# Fitting a helical minibinder to the surface of TsaE

How do you cover exposed hydrophobic side chains when charged ones sit right beside them? That is the problem at this site on TsaE, a tRNA threonylcarbamoyladenosine biosynthesis protein from the Parcubacteria group, where a nonpolar loop and a short helix are bordered by glutamates, arginines and a lysine.

Target sequence: MEKKYQVPTPQDFSLVIKDIFLRQKEHKGNRANNNIVLALQGDLGAGKTTFTQELGRFLGVAETVNSPTFVIMKQYEINYEDFDRLVHIDAYRLEDESEALPLRLKEIINRPHTIVCIEWPELISSLIPEQALGVKITIGDGEVRTVRLESSSR

Starting binder, 87 residues: GLTAEEQEQLIRIARRQSEALREGFRNGEISAQEVRDDVLEFLRNMFGIDDINDVEGVPPDLRSAFREIQRLFLELIEEVERLDALR

Computed backbone of the complex, before any changes:
């Protein structure tokens, strides 16, 4: 089910995030490993890191969530409903999908009780589970961001 | 466990990340503390350790790859600390 939001300021990402978690709560039976996977798409500068920062605030992460571009993955302890971990993955620096194997990304993406947020998911598309929620962020008129939520069949 | 080929990939990934961290530090994008934090995050994620000197904490089958990665990261940290001290 597709939904579209206008996000004129960074703080307005919080409304999108709230709706994501309301939607996920309504479809709890569809979570194969009792986890949530958000696949963030968007051009460089579209707002993927800002979205993830607001996600961290919503989930109660104590430190500022920054893109893990240099280290590919960062993990944060959380206490939100039955989730105890937020994992932020940035696939941008991977040279090819096979590098996901020694980095154990498949195991991490499928970890129970975990919220996983993936930037550049198209670079590891074979690891994105069917139940992942696509989050596409684009820059529209007047620098207002548009967020489109998509069921990930890919 | 990782196969020998996968361990070689991990070393190449770590080398590339060491180079990126070095450049990010030199360009002012990240601090010396952020370099150290990112190195520890990599070690925690890949080897389950919180101390770059904790060889005994590394699974035995990964120790060869770890020693090469350790060497790369120690060289990075030494250079970053030296350059930061000149500032």
């Amino acid at each position: 089910m597709e939904k579209k939001y206008q996000v004129p300021t960074p703080q307005d990402f919080s409304l999108v995030i709230k709706d994501i978690f309301l939607r996920q709560k309504e479809h709890k039976g569809n979570r194969a490993n009792n986890n949530i996977v958000l696949a963030l798409q968007g051009d460089l500068g579209a707002g993927k890191t800002t979205f993830t920062q607001e996600l961290g605030r919503f989930l109660g992460v104590a430190e500022t969530v920054n893109s893990p571009t240099f280290v590919i993955m960062k993990q944060y302890e959380i206490n939100y409903e039955d989730f105890d971990r937020l994992v932020h993955i940035d696939a941008y620096r991977l040279e090819d999908e096979s590098e996901a194997l020694p980095l154990r990304l498949k195991e991490i993406i499928n970890r129970p009780h975990t919220i996983v947020c993936i930037e550049w998911p198209e670079l590891i598309s074979s690891l994105i589970p069917e139940q992942a929620l696509g989050v596409k962020i684009t820059i529209g008129d007047g620098e207002v961001r548009t967020v489109r939520l998509e069921s990930s069949s890919r | 466990g990782l196969t020998a080929e996968e361990q070689e990939q991990l070393i190449r990934i770590a080398r590339r990340q060491s180079e990126a961290l070095r450049e990010g530090f030199r360009n002012g994008e990240i601090s010396a503390q952020e370099v150290r934090d990112d190195v520890l995050e990599f070690l925690r994620n890949m080897f389950g350790i919180d101390d770059i000197n904790d060889v005994e904490g590394v699974p035995p089958d990964l120790r060869s790859a770890f020693r090469e990665i350790q060497r790369l990261f120690l060289e990075l940290i030494e250079e970053v600390e030296r350059l930061d001290a000149l500032r």

All structures and outcomes here are computed predictions, with no experimental check. Each trial makes substitutions in the template, meaning the best design so far, and is compared with it.

## Helix 1 and the neighboring loops

Trial 1, L2F, leaves the calculation indifferent. Binder L2, in the N-terminal loop, rests against target P102. Phenylalanine keeps that contact and reaches target R104, which also gains a salt bridge with binder E6. The additions bring no net benefit, so L2 stays.

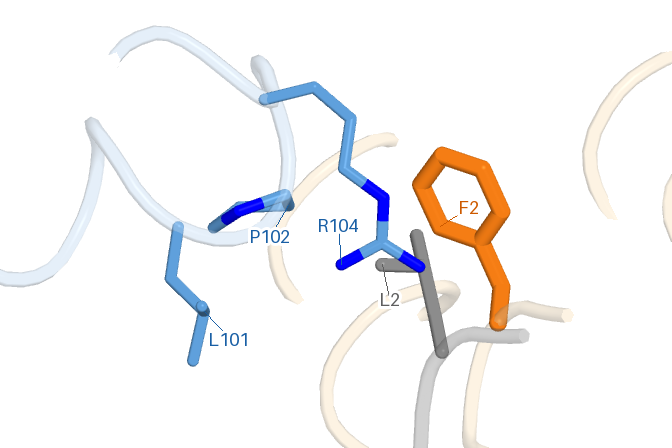
L2F near target P102 and R104, with the old side chain in gray, the new one in orange and target residues in blue. Each close-up shows one of several predicted models, with close polar atoms joined by dashes; the description keeps to bonds found in a majority of the models.

In trial 2, E6Y is disfavored. Binder E6, early in helix 1, only grazes target L101 and P102, whereas tyrosine lies against P102. Binder I13 and A20 pick up target P102 and R93, respectively, but L2 loses P102. These exchanges do not clearly explain the decline.

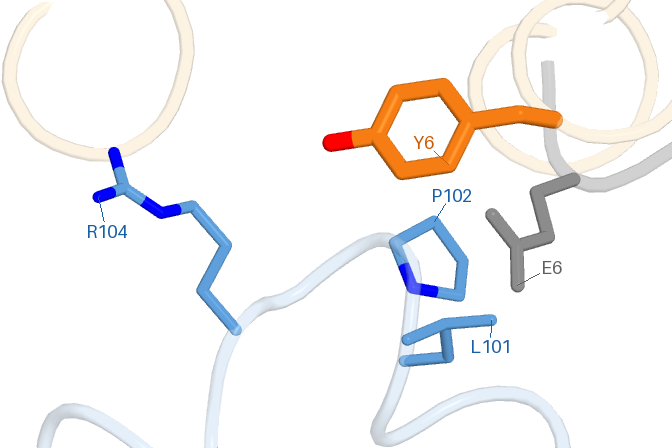
E6Y beside target L101, P102 and R104.

The calculation strongly disfavors trial 3, R16E+I30L. From helix 1, binder R16 forms salt bridges with target E95 and E99 and hydrogen-bonds to the backbone of R93. Glutamate gives all this up and puts negative charge beside two carboxylates. Position 30, in a binder loop, touches target F70 with either side chain. Repulsion is the likelier cause, though neither substitution is tested alone.

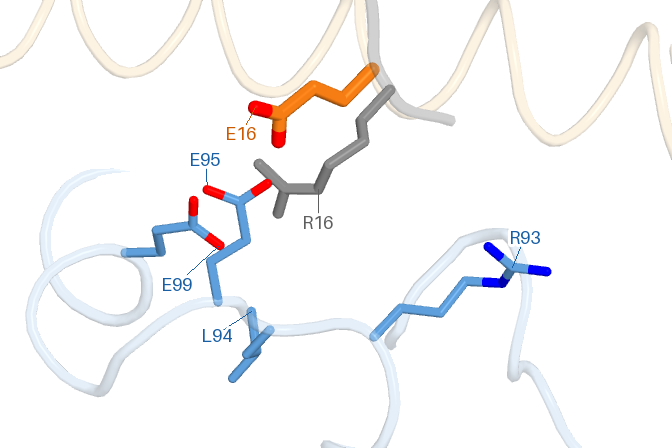
R16E among target R93, E95 and E99.

Trial 4, L21Q, is favored by the calculation and enters the template. Both leucine and glutamine at this helix 1 position lie against target F70, so the contacts do not explain the gain. Perhaps glutamine suits a partly exposed spot, offering methylenes to the ring and an amide to water.

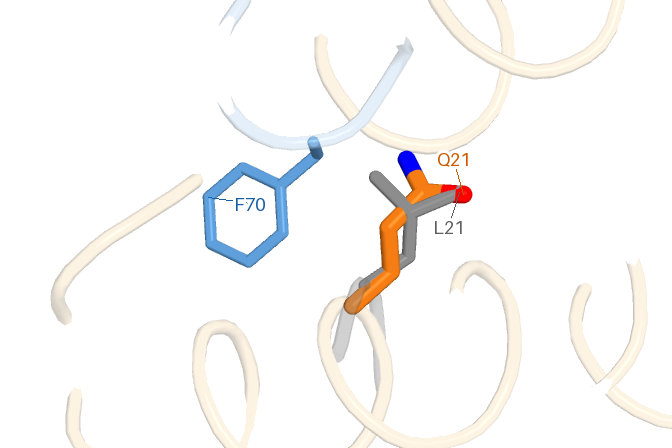
L21Q next to target F70.

## The target strand and the hydrophobic patches

E41K, in trial 5, is heavily disfavored. Binder E41, on helix 2, contacts target V71 and K74 and hydrogen-bonds to the backbone of Q75. Lysine trades these for a salt bridge with target E63. Binder Q17 also loses target F70, and binder N45 loses its hydrogen bond to the M73 backbone. A positive charge near K74 plausibly unsettles the fit along this strand.

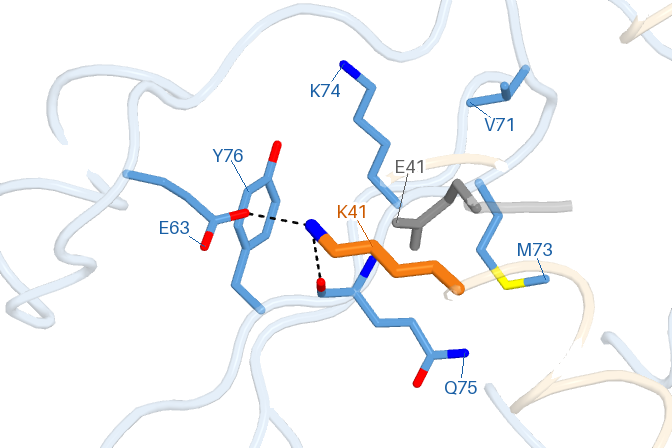
E41K with target E63, V71, K74 and Q75.

Trial 6 combines I13M+A20V and is strongly disfavored. On helix 1, position 13 still meets target E99 and L103, and position 20 still meets F70. The losses lie elsewhere: binder Q17 leaves target V71, the salt bridge from binder D38 to target K74 breaks, and binder N45 loses its hydrogen bond to Q75. Either new shape might shift how the binder sits.

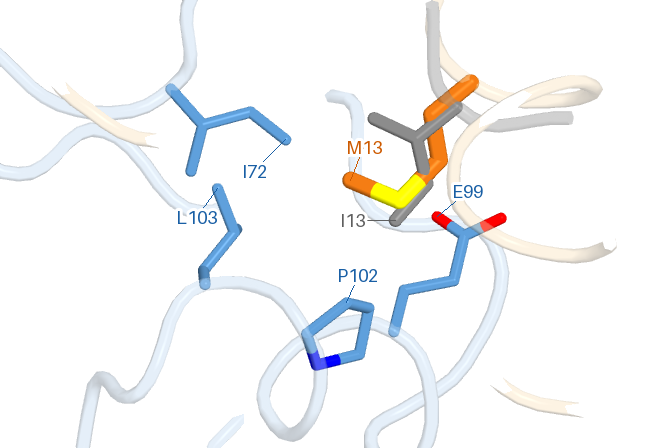
I13M near target E99, P102 and L103.

The calculation disfavors Q21F+L62F in trial 7. Binder F21 contacts target F70 as glutamine does, while position 62 on helix 3 only brushes target R104 either way. Binder E6 gains target L101, and binder Q17 exchanges its packing against F70 and V71 for a hydrogen bond to the F70 backbone. The extra ring near F70 may displace Q17, but the two substitutions cannot be separated.

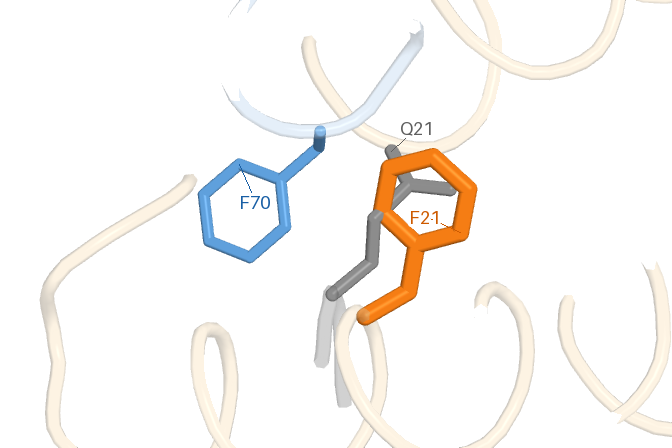
Q21F beside target F70.

Trial 8, Q17L+D38N, is favored, and both substitutions join Q21 in the template. On helix 1, binder Q17 contacts target F70 and V71; leucine contacts F70 and I72, a sensible match for a nonpolar loop. On helix 2, N38 keeps target V71 but gives up the salt bridge to K74, and binder F42 now reaches V71 too. Better hydrophobic packing may outweigh the lost ion pair, though the credit belongs to the combination.

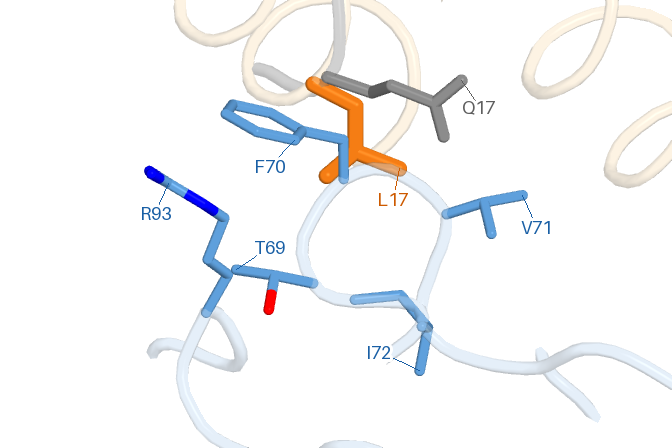
Q17L at target F70, V71 and I72.

In trial 9, I13T+L17Q is disfavored by a wide margin. The smaller threonine keeps target E99 but exchanges L103 for P102, and Q17 hardly reaches F70 and I72. Binder F42 gains target L103, and binder Q21 swaps the F70 ring for a backbone hydrogen bond. Binder L2 loses target P102, and binder Q9 its hydrogen bond to S98. Making both positions polar probably loosens helix 1.

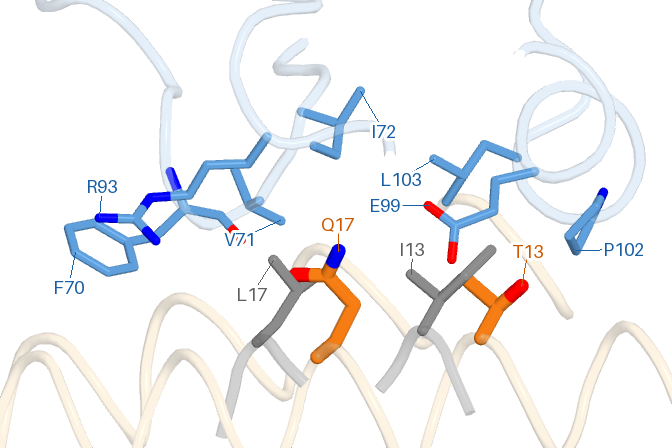
L17Q and I13T facing target F70, I72, E99 and L103.

Trial 10, E6D+I13R, is also strongly disfavored. The model cannot place this binder reliably, so there are no new contacts to interpret. Since binder E6 is peripheral, the likelier problem is a long, charged arginine where I13 meets target L103, even with E99 nearby.

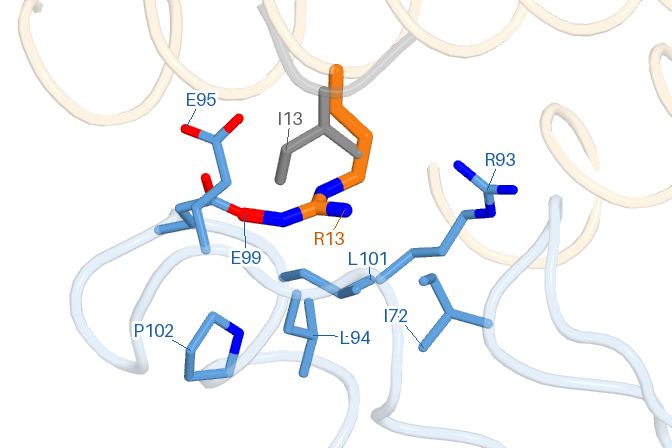
I13R with target E95, E99 and P102.

The calculation weighs heavily against I13E in trial 11. Again the binding geometry is uncertain, but here one substitution is responsible. A carboxylate would be poorly matched to both target neighbors of I13, the acidic E99 and the nonpolar L103. Together with the other variants, this suggests a need for both the hydrophobicity and the shape of isoleucine.

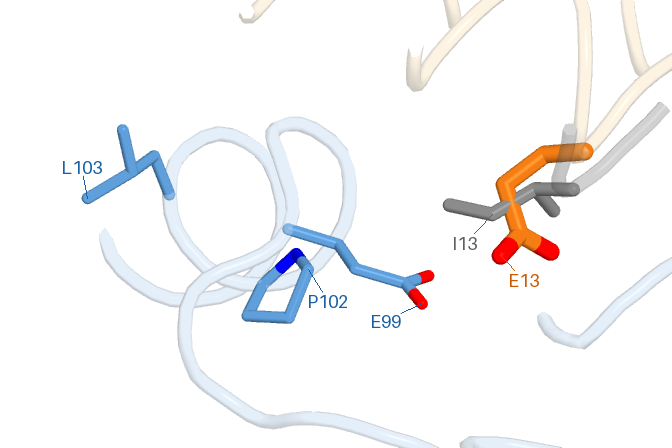
I13E near target E99, P102 and L103.

## Helix 2 and the N-terminal rim

With E41V, trial 12 comes out level with the template, which keeps E41. Valine retains target V71 and K74 without the hydrogen bond to the Q75 backbone. Binder L17 gains target R93, while binder F42 loses V71. Neither the negative charge nor that hydrogen bond appears essential, so the trouble with lysine probably lies in what it adds.

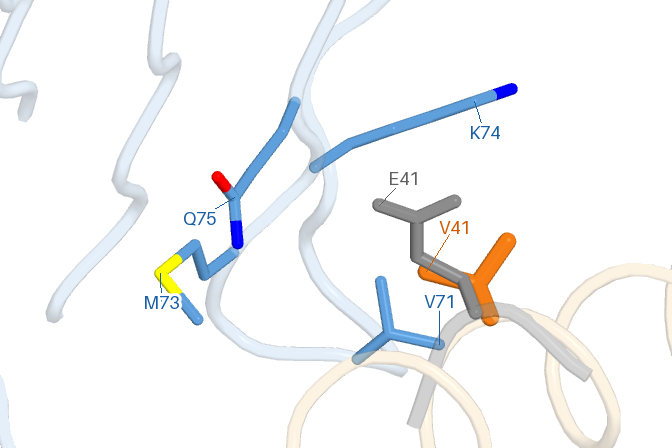
E41V beside target V71, K74 and Q75.

Trial 13, L2I, is neither favored nor disfavored, and is not kept. Isoleucine has no persistent target contact, whereas leucine touches P102; binder L17 meanwhile gains target R93. The contact from this terminal loop seems to contribute little.

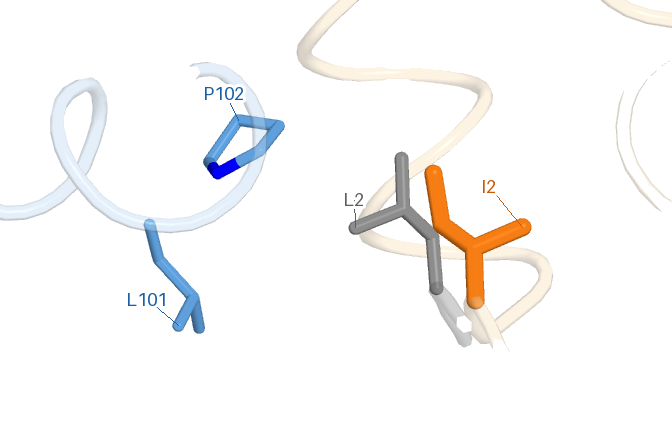
L2I near target L101 and P102.

E6V makes no appreciable difference in trial 14, and the template stands. Valine reaches target P102, which glutamate only skims, but binder L2 loses it. Tyrosine produces the same exchange yet fares worse, perhaps because of its bulk.

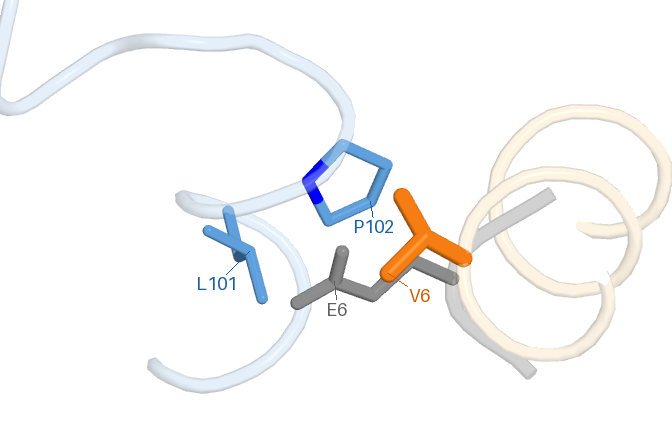
E6V next to target L101 and P102.

Trial 15, N38D+E41P, is sharply disfavored by the calculation. Binder D38 keeps target V71 and restores the K74 salt bridge, and binder L17 gains target R93. P41 touches K74 but loses V71 and the Q75 hydrogen bond. Proline lacks a backbone NH and may distort helix 2, although the return to aspartate could also contribute.

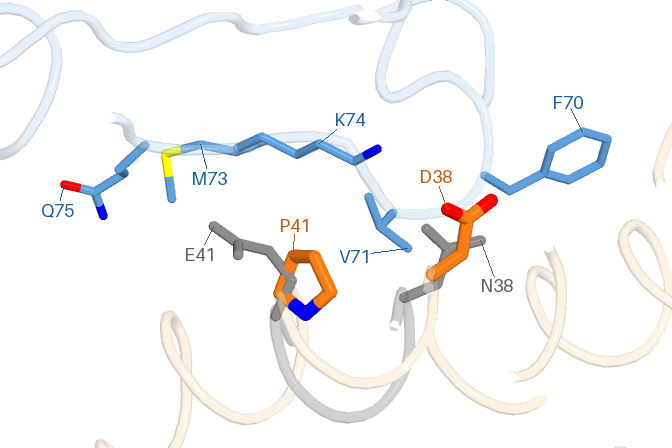
E41P and N38D by target V71, K74 and Q75.

## What this surface asks of a binder

The best design carries Q17L+L21Q+D38N. The calculation strongly favors it over the start and models its interface with confidence.

Final sequence: GLTAEEQEQLIRIARRLSEAQREGFRNGEISAQEVRDNVLEFLRNMFGIDDINDVEGVPPDLRSAFREIQRLFLELIEEVERLDALR

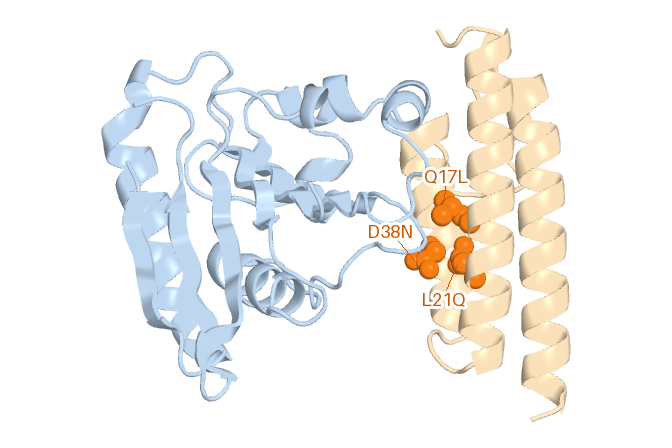
The final complex, with the target in pale blue, the binder in pale orange and side chains that differ from the start as orange spheres.

The predictions favor a helix 1 that presents isoleucine at 13 to target L103 and E99, arginine at 16 to E95 and E99, and leucine at 17 to F70 and I72. Binder A20, Q21 and I30 also border F70, with glutamine preferred over leucine at 21. On helix 2, N38 and F42 meet target V71, position 41 accepts glutamate or valine, N45 hydrogen-bonds to the target strand, and M46 covers L103. The preferences at 16, 17 and 38 rest on paired substitutions, and positions 42, 45 and 46 are never varied.

The predictions argue against glutamate at 13, lysine at 41 and tyrosine at 6. With less certainty, they also discourage other replacements of I13, an acid at 16, added bulk at 20 or 21, and proline within helix 2. Extra contacts at the N-terminal rim bring no predicted gain.